A nanobody against a MerR-type helix-turn-helix protein

This site posed a mixed chemical problem. Acidic and basic side chains lay interspersed across its helices and loops, next to a nonpolar patch of methionine, leucine, isoleucine and proline. A binder had to cover that greasy surface while finding partners for the charges it drew out of water. The target was an HTH merR-type domain-containing protein from Oscillatoriaceae, possibly just one domain of it. All structures and changes in binding described here were computed, and none was measured at the bench.

Target sequence: MVCTEIDYYSIEKVAEMLGVSERTLRRYAAILQKKLGREFDRKKGEPGYTPDAIAALKKFCELRKCKMPIERCAEYLRVNGF

Starting nanobody: QVQLQESGGGLVQAGGSLRLSCAASGTDLKSNRNGWYRQAPGKERELVAGINRRGYTFYADSVKSRFTISRDNAKNTVYLQMNSLKPEDTAVYYCAAREYSPFGVYYWGQGTQVTVSS

Co-folded model of the target and the binder:
């Protein structure tokens, strides 16, 4: 077992970084958690988002800006990676 | 300077096996999200298998149960064991590593050809 340090960014900071409201960010994160599970790299009770979770959220936001229907974004990321 | 070097590709008969290796220098793979991607002629590059910083593995539907990704932190190397190979698996296989940061850069290997004959 390798002990790996995990960096967290607050929900407020991530919403600012990605240019979305906190409510929108939580909505996208919930969708990604459901579709990707552990690949999304977020566990219940963690104080914020890890860099890998932010990478997924960033690409989700990009797909939304390109008008991809919200219900397709998580599957797109599952298939194409992030 | 980050470099990823793939090896282990080649020509193999359907039903056979190959093991791809990706040795890294200039970064610790255990600190990164790692993956194997492939690109077949006339197709878009697709994710085949990945392993994240926490060690969780994930696979494309088309390769589940046949392919296994693993990482050897002491050797700074990620592997793709490919079993029960099919002609449809023929592609150039690329190793990739994503920096553990919110806007981290992807590093890519040069690719290794895998050809599965029927």
């Amino acid at each position: 077992m390798v002990c790996t340090e995990i960096d967290y960014y607050s929900i407020e900071k991530v919403a600012e970084m990605l240019g979305v409201s906190e409510r929108t960010l939580r909505r996208y994160a919930a969708i990604l958690q459901k579709k990707l599970g552990r690949e999304f790299d977020r566990k219940k009770g963690e104080p914020g988002y890890t860099p890998d979770a932010i990478a997924a959220l960033k690409k989700f936001c990009e797909l939304r800006k390109c008008k991809m229907p919200i219900e397709r974004c998580a599957e797109y990321l599952r298939v194409n990676g992030f | 300077q980050v470099q990823l070097q793939e090896s282990g590709g080649g020509l193999v008969q359907a039903g056979g096996s190959l093991r791809l290796s990706c040795a890294a220098s200039g970064t610790d793979l255990k600190s990164n999200r790692n993956g194997w991607y492939r690109q077949a002629p006339g197709k878009e590059r697709e994710l085949v298998a990945g392993i994240n910083r926490r060690g969780y593995t994930f696979y494309a539907d088309s390769v589940k149960s046949r392919f296994t990704i693993s990482r050897d932190n002491a050797k700074n190397t990620v592997y793709l064991q490919m079993n029960s190979l099919k002609p449809e698996d023929t592609a150039v296989y690329y190793c990739a590593a994503r920096e553990y940061s919110p806007f981290g850069v992807y590093y890519w290997g040069q690719g290794t050809q895998v050809t599965v004959s029927s």

Numbering runs sequentially along each chain, without an antibody scheme. At the start, the binder's CDR1 and CDR2 faced mostly charged target residues, including Glu39, Asp41 and Glu46, while CDR3 lay over the nonpolar patch. Each variant was made from the best design so far, the template, and compared with it. Replacements always refer to the binder.

The variant with arginine 98 to serine and proline 102 to valine was compared with the template, and its predicted binding was far worse. In CDR3, Arg98 had rested against the target's Ala55, and Pro102 against its Tyr9, Met17, Pro51 and Ile54. The variant could not be placed reliably on the target. Losing a long cation or the proline's restraint on the loop could each have been responsible.

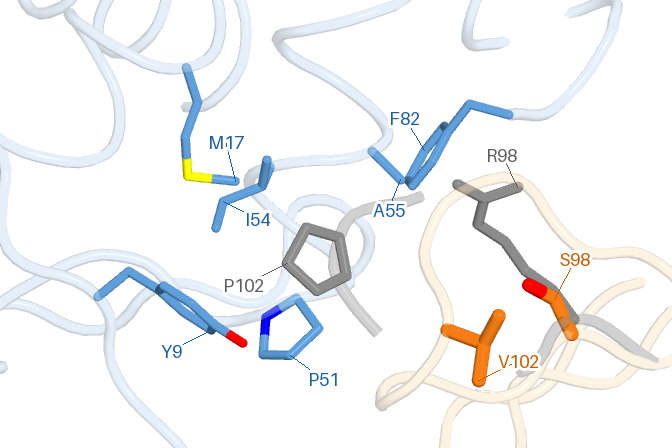
Proline 102 to valine and arginine 98 to serine, laid onto the earlier pose near target Tyr9, Met17, Pro51 and Ala55, with old side chains gray, new ones orange and target residues blue. Throughout, dashed lines are the polar contacts of just the one model drawn; only those that persist from model to model count as bonds in the text.

With phenylalanine 58 to isoleucine and tyrosine 100 to tryptophan in place, the binder was predicted to underperform the template. Ile58 in CDR2 still met the target's Glu39. In CDR3, the larger ring moved from the target's Pro51 and Asp52 to its Thr50 and Pro51. The binder's Arg33 gained a salt bridge to Asp52 and a hydrogen bond to the Glu39 backbone, evidently without compensating for the altered rings.

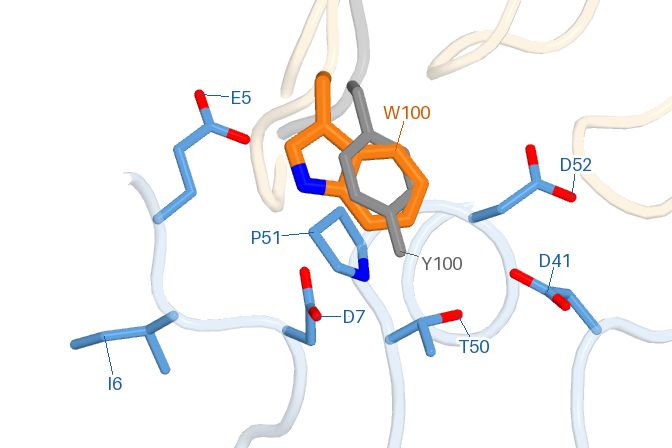
Tyrosine 100 to tryptophan, with target Asp41, Thr50, Pro51 and Asp52.

Replacing arginine 33 with leucine and arginine 53 with threonine greatly destabilized the modelled complex. Arg33 in CDR1 had paired with the target's Glu39 and leaned on its Phe82, while Arg53 in CDR2 had touched Thr4 and hydrogen-bonded to the Glu5 backbone. No dependable pose remained, plausibly because two positive charges had been withdrawn from an acidic neighbourhood.

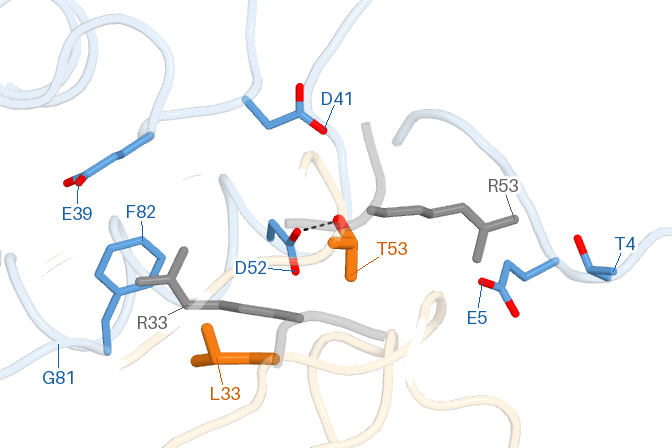
Arginine 53 to threonine and arginine 33 to leucine, with target Thr4, Glu5, Glu39 and Phe82.

The variant carrying asparagine 52 to threonine and tyrosine 106 to tryptophan was judged a better binder in the prediction, and became the template. Thr52 in CDR2 gave up a hydrogen bond to the backbone of the target's Arg38 and only grazed the surface. Trp106 in CDR3 kept the contact with the target's Phe82, offering it a broader ring. The binder's Arg33 gained the Asp52 salt bridge and the Glu39 backbone bond, while its Arg54 and Tyr100 lost packing against Asp41 and Asp52, respectively. Neither replacement could be credited alone.

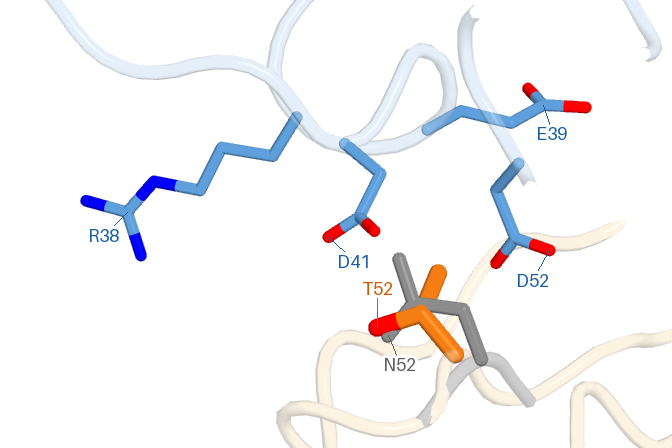
Asparagine 52 to threonine, with target Arg38, Glu39, Asp41 and Asp52.

With glycine 104 to alanine and valine 105 to glutamate, the binder was expected to outbind the template, and both were carried forward. Neither CDR3 position touched the target consistently before or after, and the binder's Tyr100 lost a contact with the target's Asp7. The contacts did not explain the gain, although alanine may have stiffened the loop.

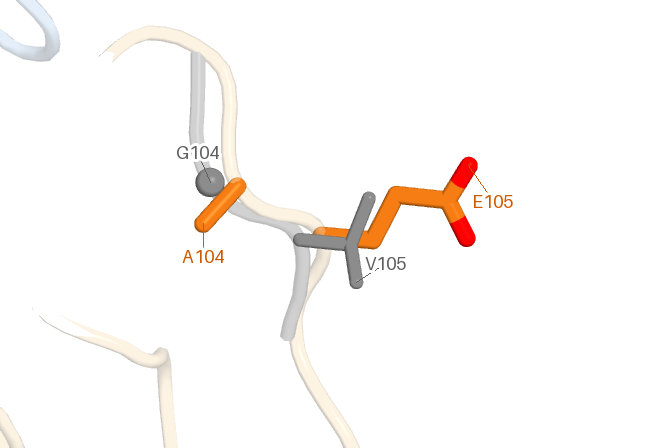
Glycine 104 to alanine and valine 105 to glutamate, with no target residue near enough to draw.

Arginine 54 to threonine, together with tyrosine 56 to phenylalanine, destabilized the predicted complex. Arg54 in CDR2 had bridged to the target's Asp41 and Glu46, bonded to the Asp41 backbone and lain against Ile6, despite the like charge of Lys43 nearby. Threonine merely brushed Asp41. Phe56 preserved the tyrosine's contacts with the target's Arg38 and Glu39, making the arginine the likelier loss.

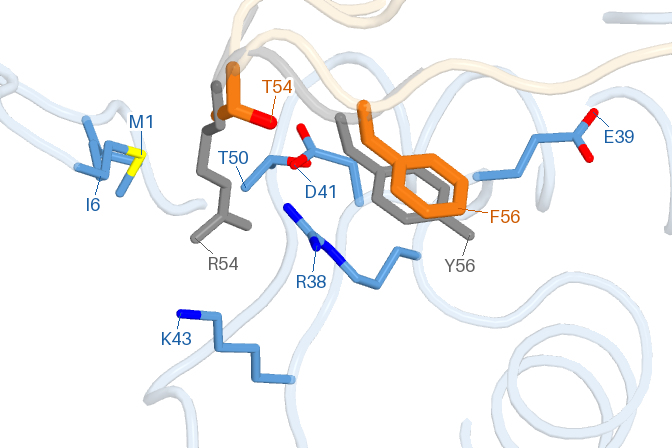
Arginine 54 to threonine and tyrosine 56 to phenylalanine, with target Ile6, Arg38, Glu39 and Asp41.

The variant with phenylalanine 58 to leucine and tyrosine 100 to valine was rated far below the template in predicted binding. Phe58 had covered the target's Glu39, and Tyr100 had spanned its Pro51 and Asp52 while hydrogen-bonding to Asp41. The binding position now became uncertain. Valine has neither that reach nor a hydroxyl, but the leucine may also have contributed.

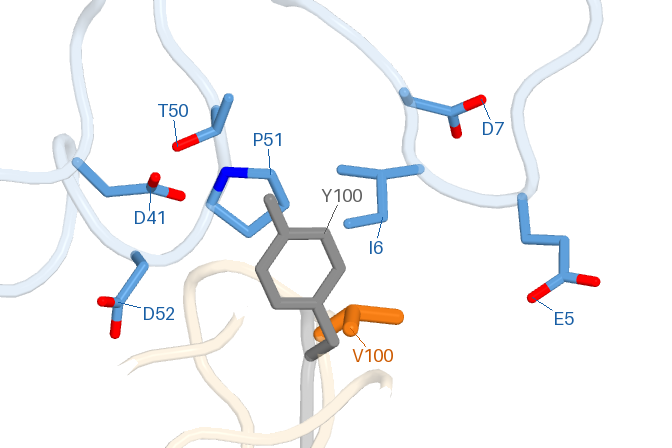
Tyrosine 100 to valine, with target Asp41, Thr50, Pro51 and Asp52.

With arginine 33 to methionine alone, the binder was predicted to fall far short of the template. The arginine had tied together the target's Asp52 carboxylate, Glu39 backbone and Phe82 ring, and without it no trustworthy pose emerged. Methionine is also long and flexible, so the charge and hydrogen-bond donors were probably what mattered.

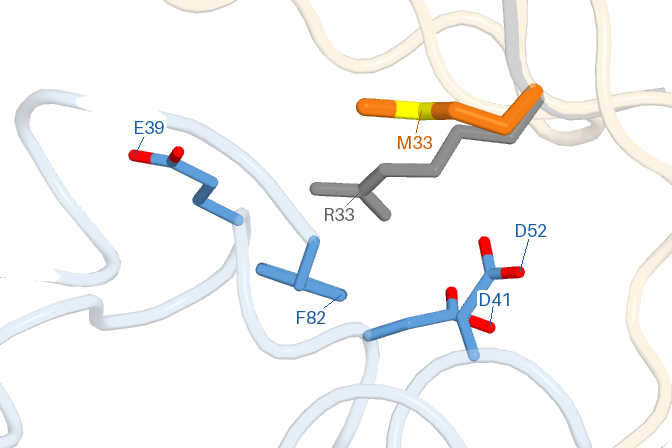
Arginine 33 to methionine, laid onto the earlier pose beside target Glu39, Asp52 and Phe82.

Changing arginine 98 to lysine and phenylalanine 103 to threonine severely destabilized the computed complex. In this template Arg98 formed a salt bridge with the target's Asp52, whereas lysine bonded to the Phe82 backbone instead. Thr103 in CDR3 lost the phenylalanine's hold on the target's Met17 and Lys58. The binder's Arg33 picked up a bridge to Glu39, apparently too little to offset losing both an ion pair and a nonpolar contact.

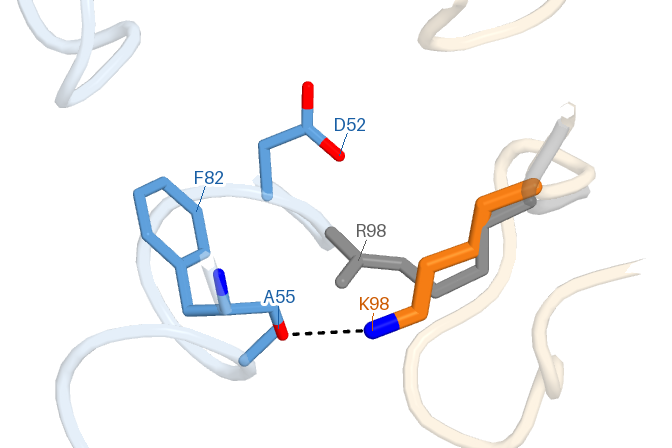
Arginine 98 to lysine, with target Asp52, Ala55 and Phe82.

The serine 101 to alanine variant was judged about equal to the template in predicted binding, and was not kept. Both side chains at this CDR3 position only skimmed the target's Pro51, and the binder's Tyr100 added a contact with Asp41. The serine hydroxyl seemed dispensable.

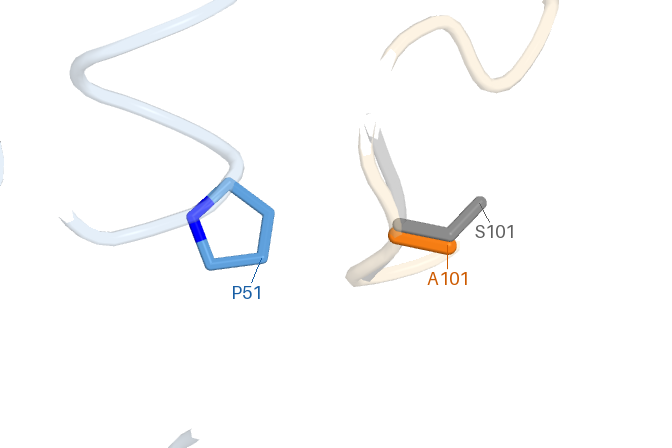
Serine 101 to alanine, beside target Pro51.

With arginine 53 to serine and arginine 98 to valine, the binder was expected to do far worse than the template. The former arginine had engaged the target's Thr4 and Glu5 backbone, and the latter its Asp52. The variant found no convincing placement. Short neutral side chains presumably could not replace these polar links, though the cost of each was unresolved.

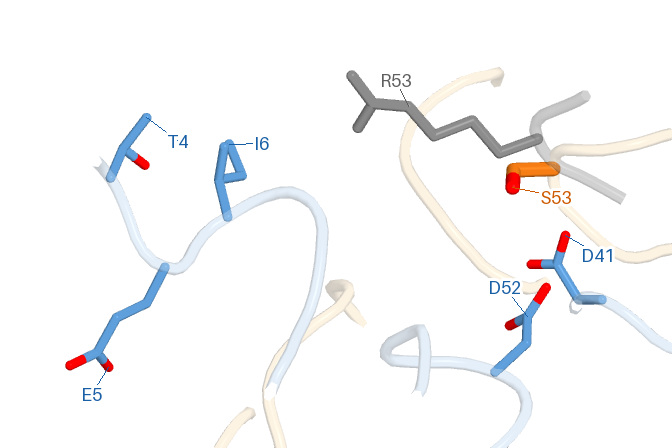
Arginine 53 to serine, with target Thr4, Glu5 and Ile6.

Phenylalanine 103 to leucine left the modelled complex about as stable as before, and the template stood. Leucine met the target's Met17 and Lys58 just as the ring had. Nonpolar bulk against the methionine and the lysine's hydrocarbon stem therefore seemed sufficient, with no need for aromaticity.

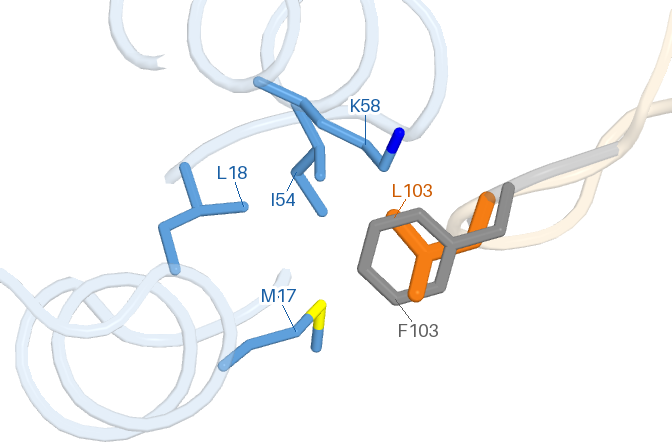
Phenylalanine 103 to leucine, with target Met17, Leu18, Ile54 and Lys58.

The variant combining phenylalanine 58 to histidine with phenylalanine 103 to asparagine came out worse in predicted binding. His58 stayed against the target's Glu39 and added a hydrogen bond, and the binder's Arg33 gained a salt bridge there too. Asn103, however, lost the target's Met17 and scarcely reached Lys58. As with threonine, a small polar group probably suited this patch poorly.

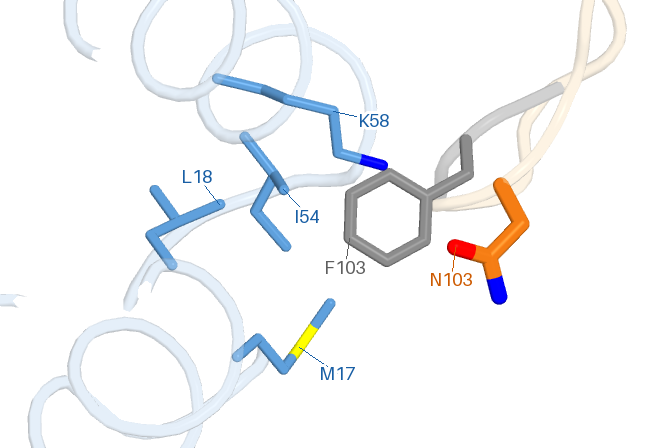
Phenylalanine 103 to asparagine, with target Met17, Leu18, Ile54 and Lys58.

With arginine 53 to histidine and proline 102 to isoleucine, the binder was predicted to roughly match the template, which was retained. Histidine preserved the contact with the target's Thr4 and the bond to its Glu5 backbone. Ile102 kept the target's Tyr9 and Pro51, although both it and the binder's Phe103 lost Met17. Neither original residue appeared essential, which cast suspicion on Arg98 in the earlier serine and valine pairings.

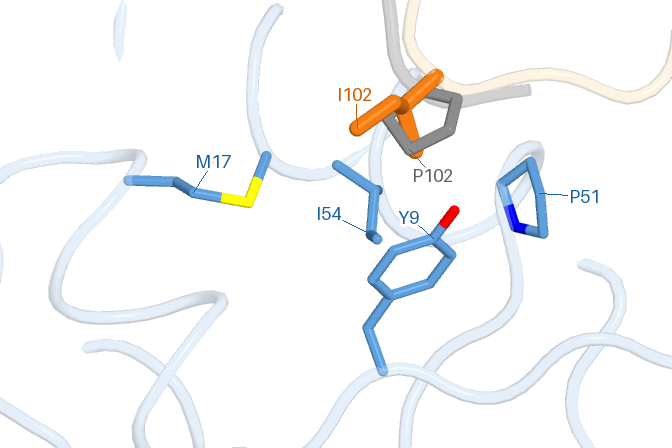
Proline 102 to isoleucine, with target Tyr9, Met17, Pro51 and Ile54.

Arginine 54 to glycine sharply destabilized the predicted complex. The salt bridges to the target's Asp41 and Glu46, the backbone bond and the Ile6 contact all vanished. Any relief from repulsion by the target's Lys43 was apparently small by comparison.

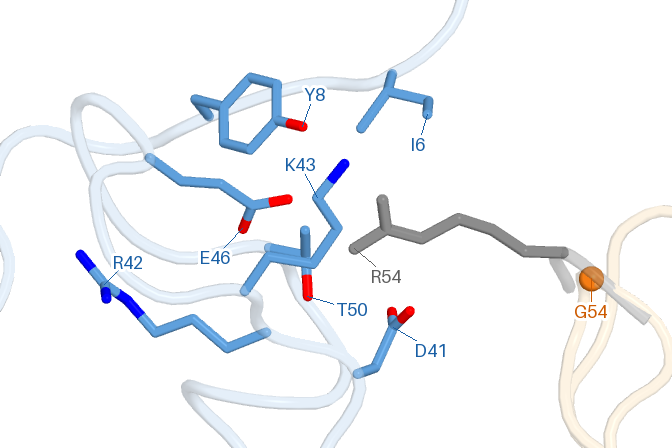
Arginine 54 to glycine, with target Ile6, Asp41, Lys43 and Glu46.

The arginine 54 to phenylalanine variant was rated far weaker than the template in computed binding. The ring lay against the target's Ile6 and Asp41, but could make neither salt bridges nor the hydrogen bond. Filling the space was evidently not enough, and the position seemed to need a cation that could reach the carboxylates.

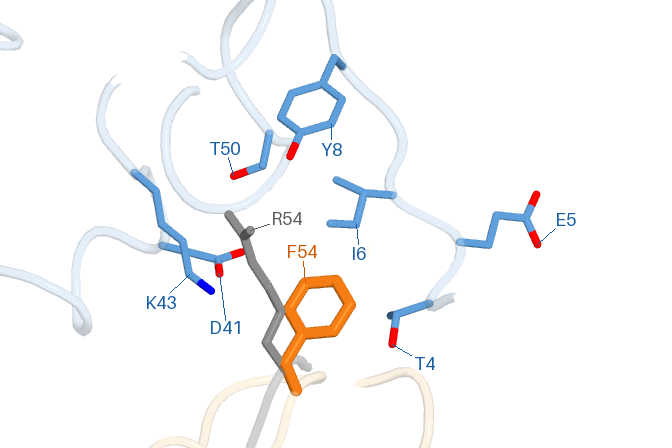
Arginine 54 to phenylalanine, with target Ile6, Asp41 and Lys43.

With threonine 52 to asparagine and tryptophan 106 to tyrosine, restoring both starting residues, the binder was predicted to trail the template badly. The asparagine regained its bond to the target's Arg38 backbone, and the tyrosine still met Phe82. But the binder's Arg33 traded its Asp52 bridge and Glu39 backbone bond for a bridge to Glu39, and its Arg54 came against the target's Lys43. This suggested that the threonine and tryptophan pair helped partly by positioning neighbouring arginines.

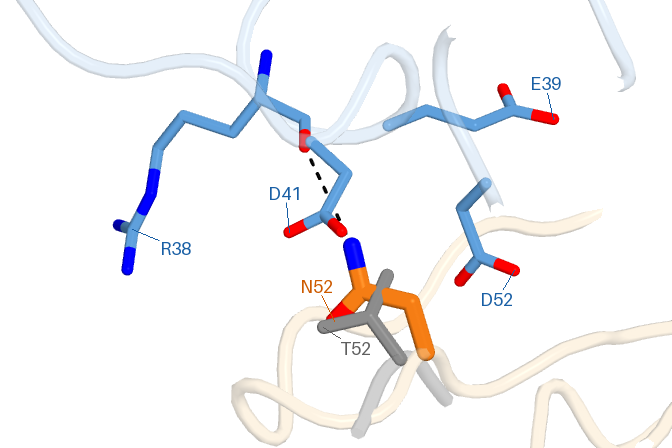
Threonine 52 to asparagine, with target Arg38, Glu39, Asp41 and Asp52.

Serine 101 to tyrosine stabilized the modelled complex, and this variant became the template. Like serine and alanine, tyrosine made only glancing contact with the target's Pro51. The contacts offered no explanation, though the ring may have influenced the shape of CDR3.

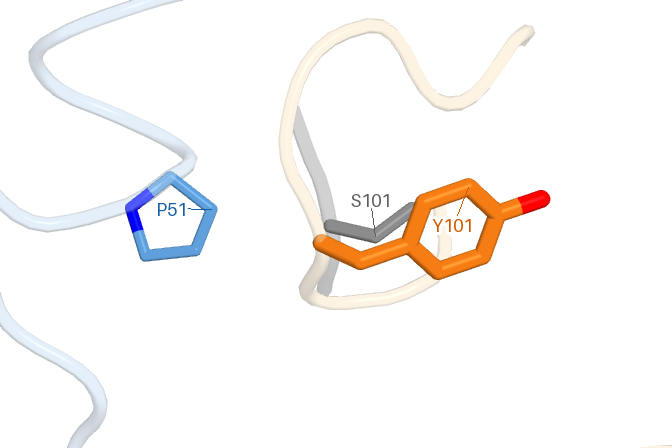
Serine 101 to tyrosine, beside target Pro51.

The variant with arginine 53 to asparagine and tyrosine 56 to glutamate was judged far worse in predicted binding. The bond to the target's Glu5 backbone and the ring contacts with its Arg38 and Glu39 disappeared, the binder shifted, and its Tyr100 left the target's Ile6. Repulsion between the new glutamate and Glu39 was a plausible cause, but was not isolated.

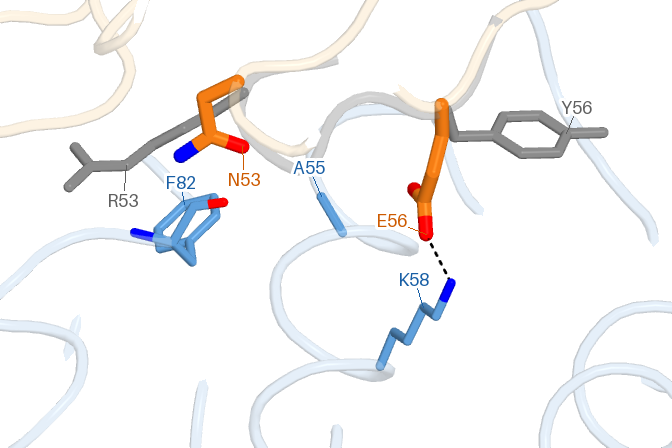
Tyrosine 56 to glutamate and arginine 53 to asparagine, with the old binder laid onto the new pose near target Ala55, Lys58 and Phe82.

The best design overall carried Thr52, Tyr101, Ala104, Glu105 and Trp106. It was predicted to bind far better than the starting nanobody, with a confidently modelled interface.

Final nanobody: QVQLQESGGGLVQAGGSLRLSCAASGTDLKSNRNGWYRQAPGKERELVAGITRRGYTFYADSVKSRFTISRDNAKNTVYLQMNSLKPEDTAVYYCAAREYYPFAEWYWGQGTQVTVSS

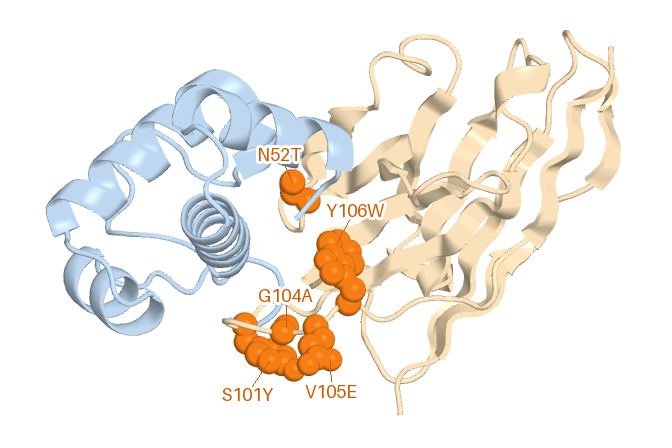
The whole final complex, with the target pale blue, the binder pale orange and side chains that differ from the start as orange spheres.

The predictions favored arginines facing the target's carboxylates. The clearest were the binder's Arg33, against Asp52 and the Glu39 backbone, and Arg54, against Asp41 and Glu46. Arg98 also bridged to Asp52, and every variant lacking it fared far worse, though it was never replaced alone. The framework's Asp61 paired with the target's Arg78 but went untested. Binder position 53 accepted arginine or histidine bonded to the Glu5 backbone.

Around these charges, the predictions favored binder rings at 56 and 58 over the target's Glu39, and tyrosine at 100 across its Pro51 and Asp41, all on evidence from paired replacements. The nonpolar patch accepted proline or isoleucine at binder position 102 and phenylalanine or leucine at 103. Thr52 and Trp106 were favored together, and Tyr101 and the Ala104 and Glu105 pair helped with little direct contact. The modelled results argued against neutral replacements at 33 and 54 and, less directly, against small polar residues at 53 and 103 or an acid at 56.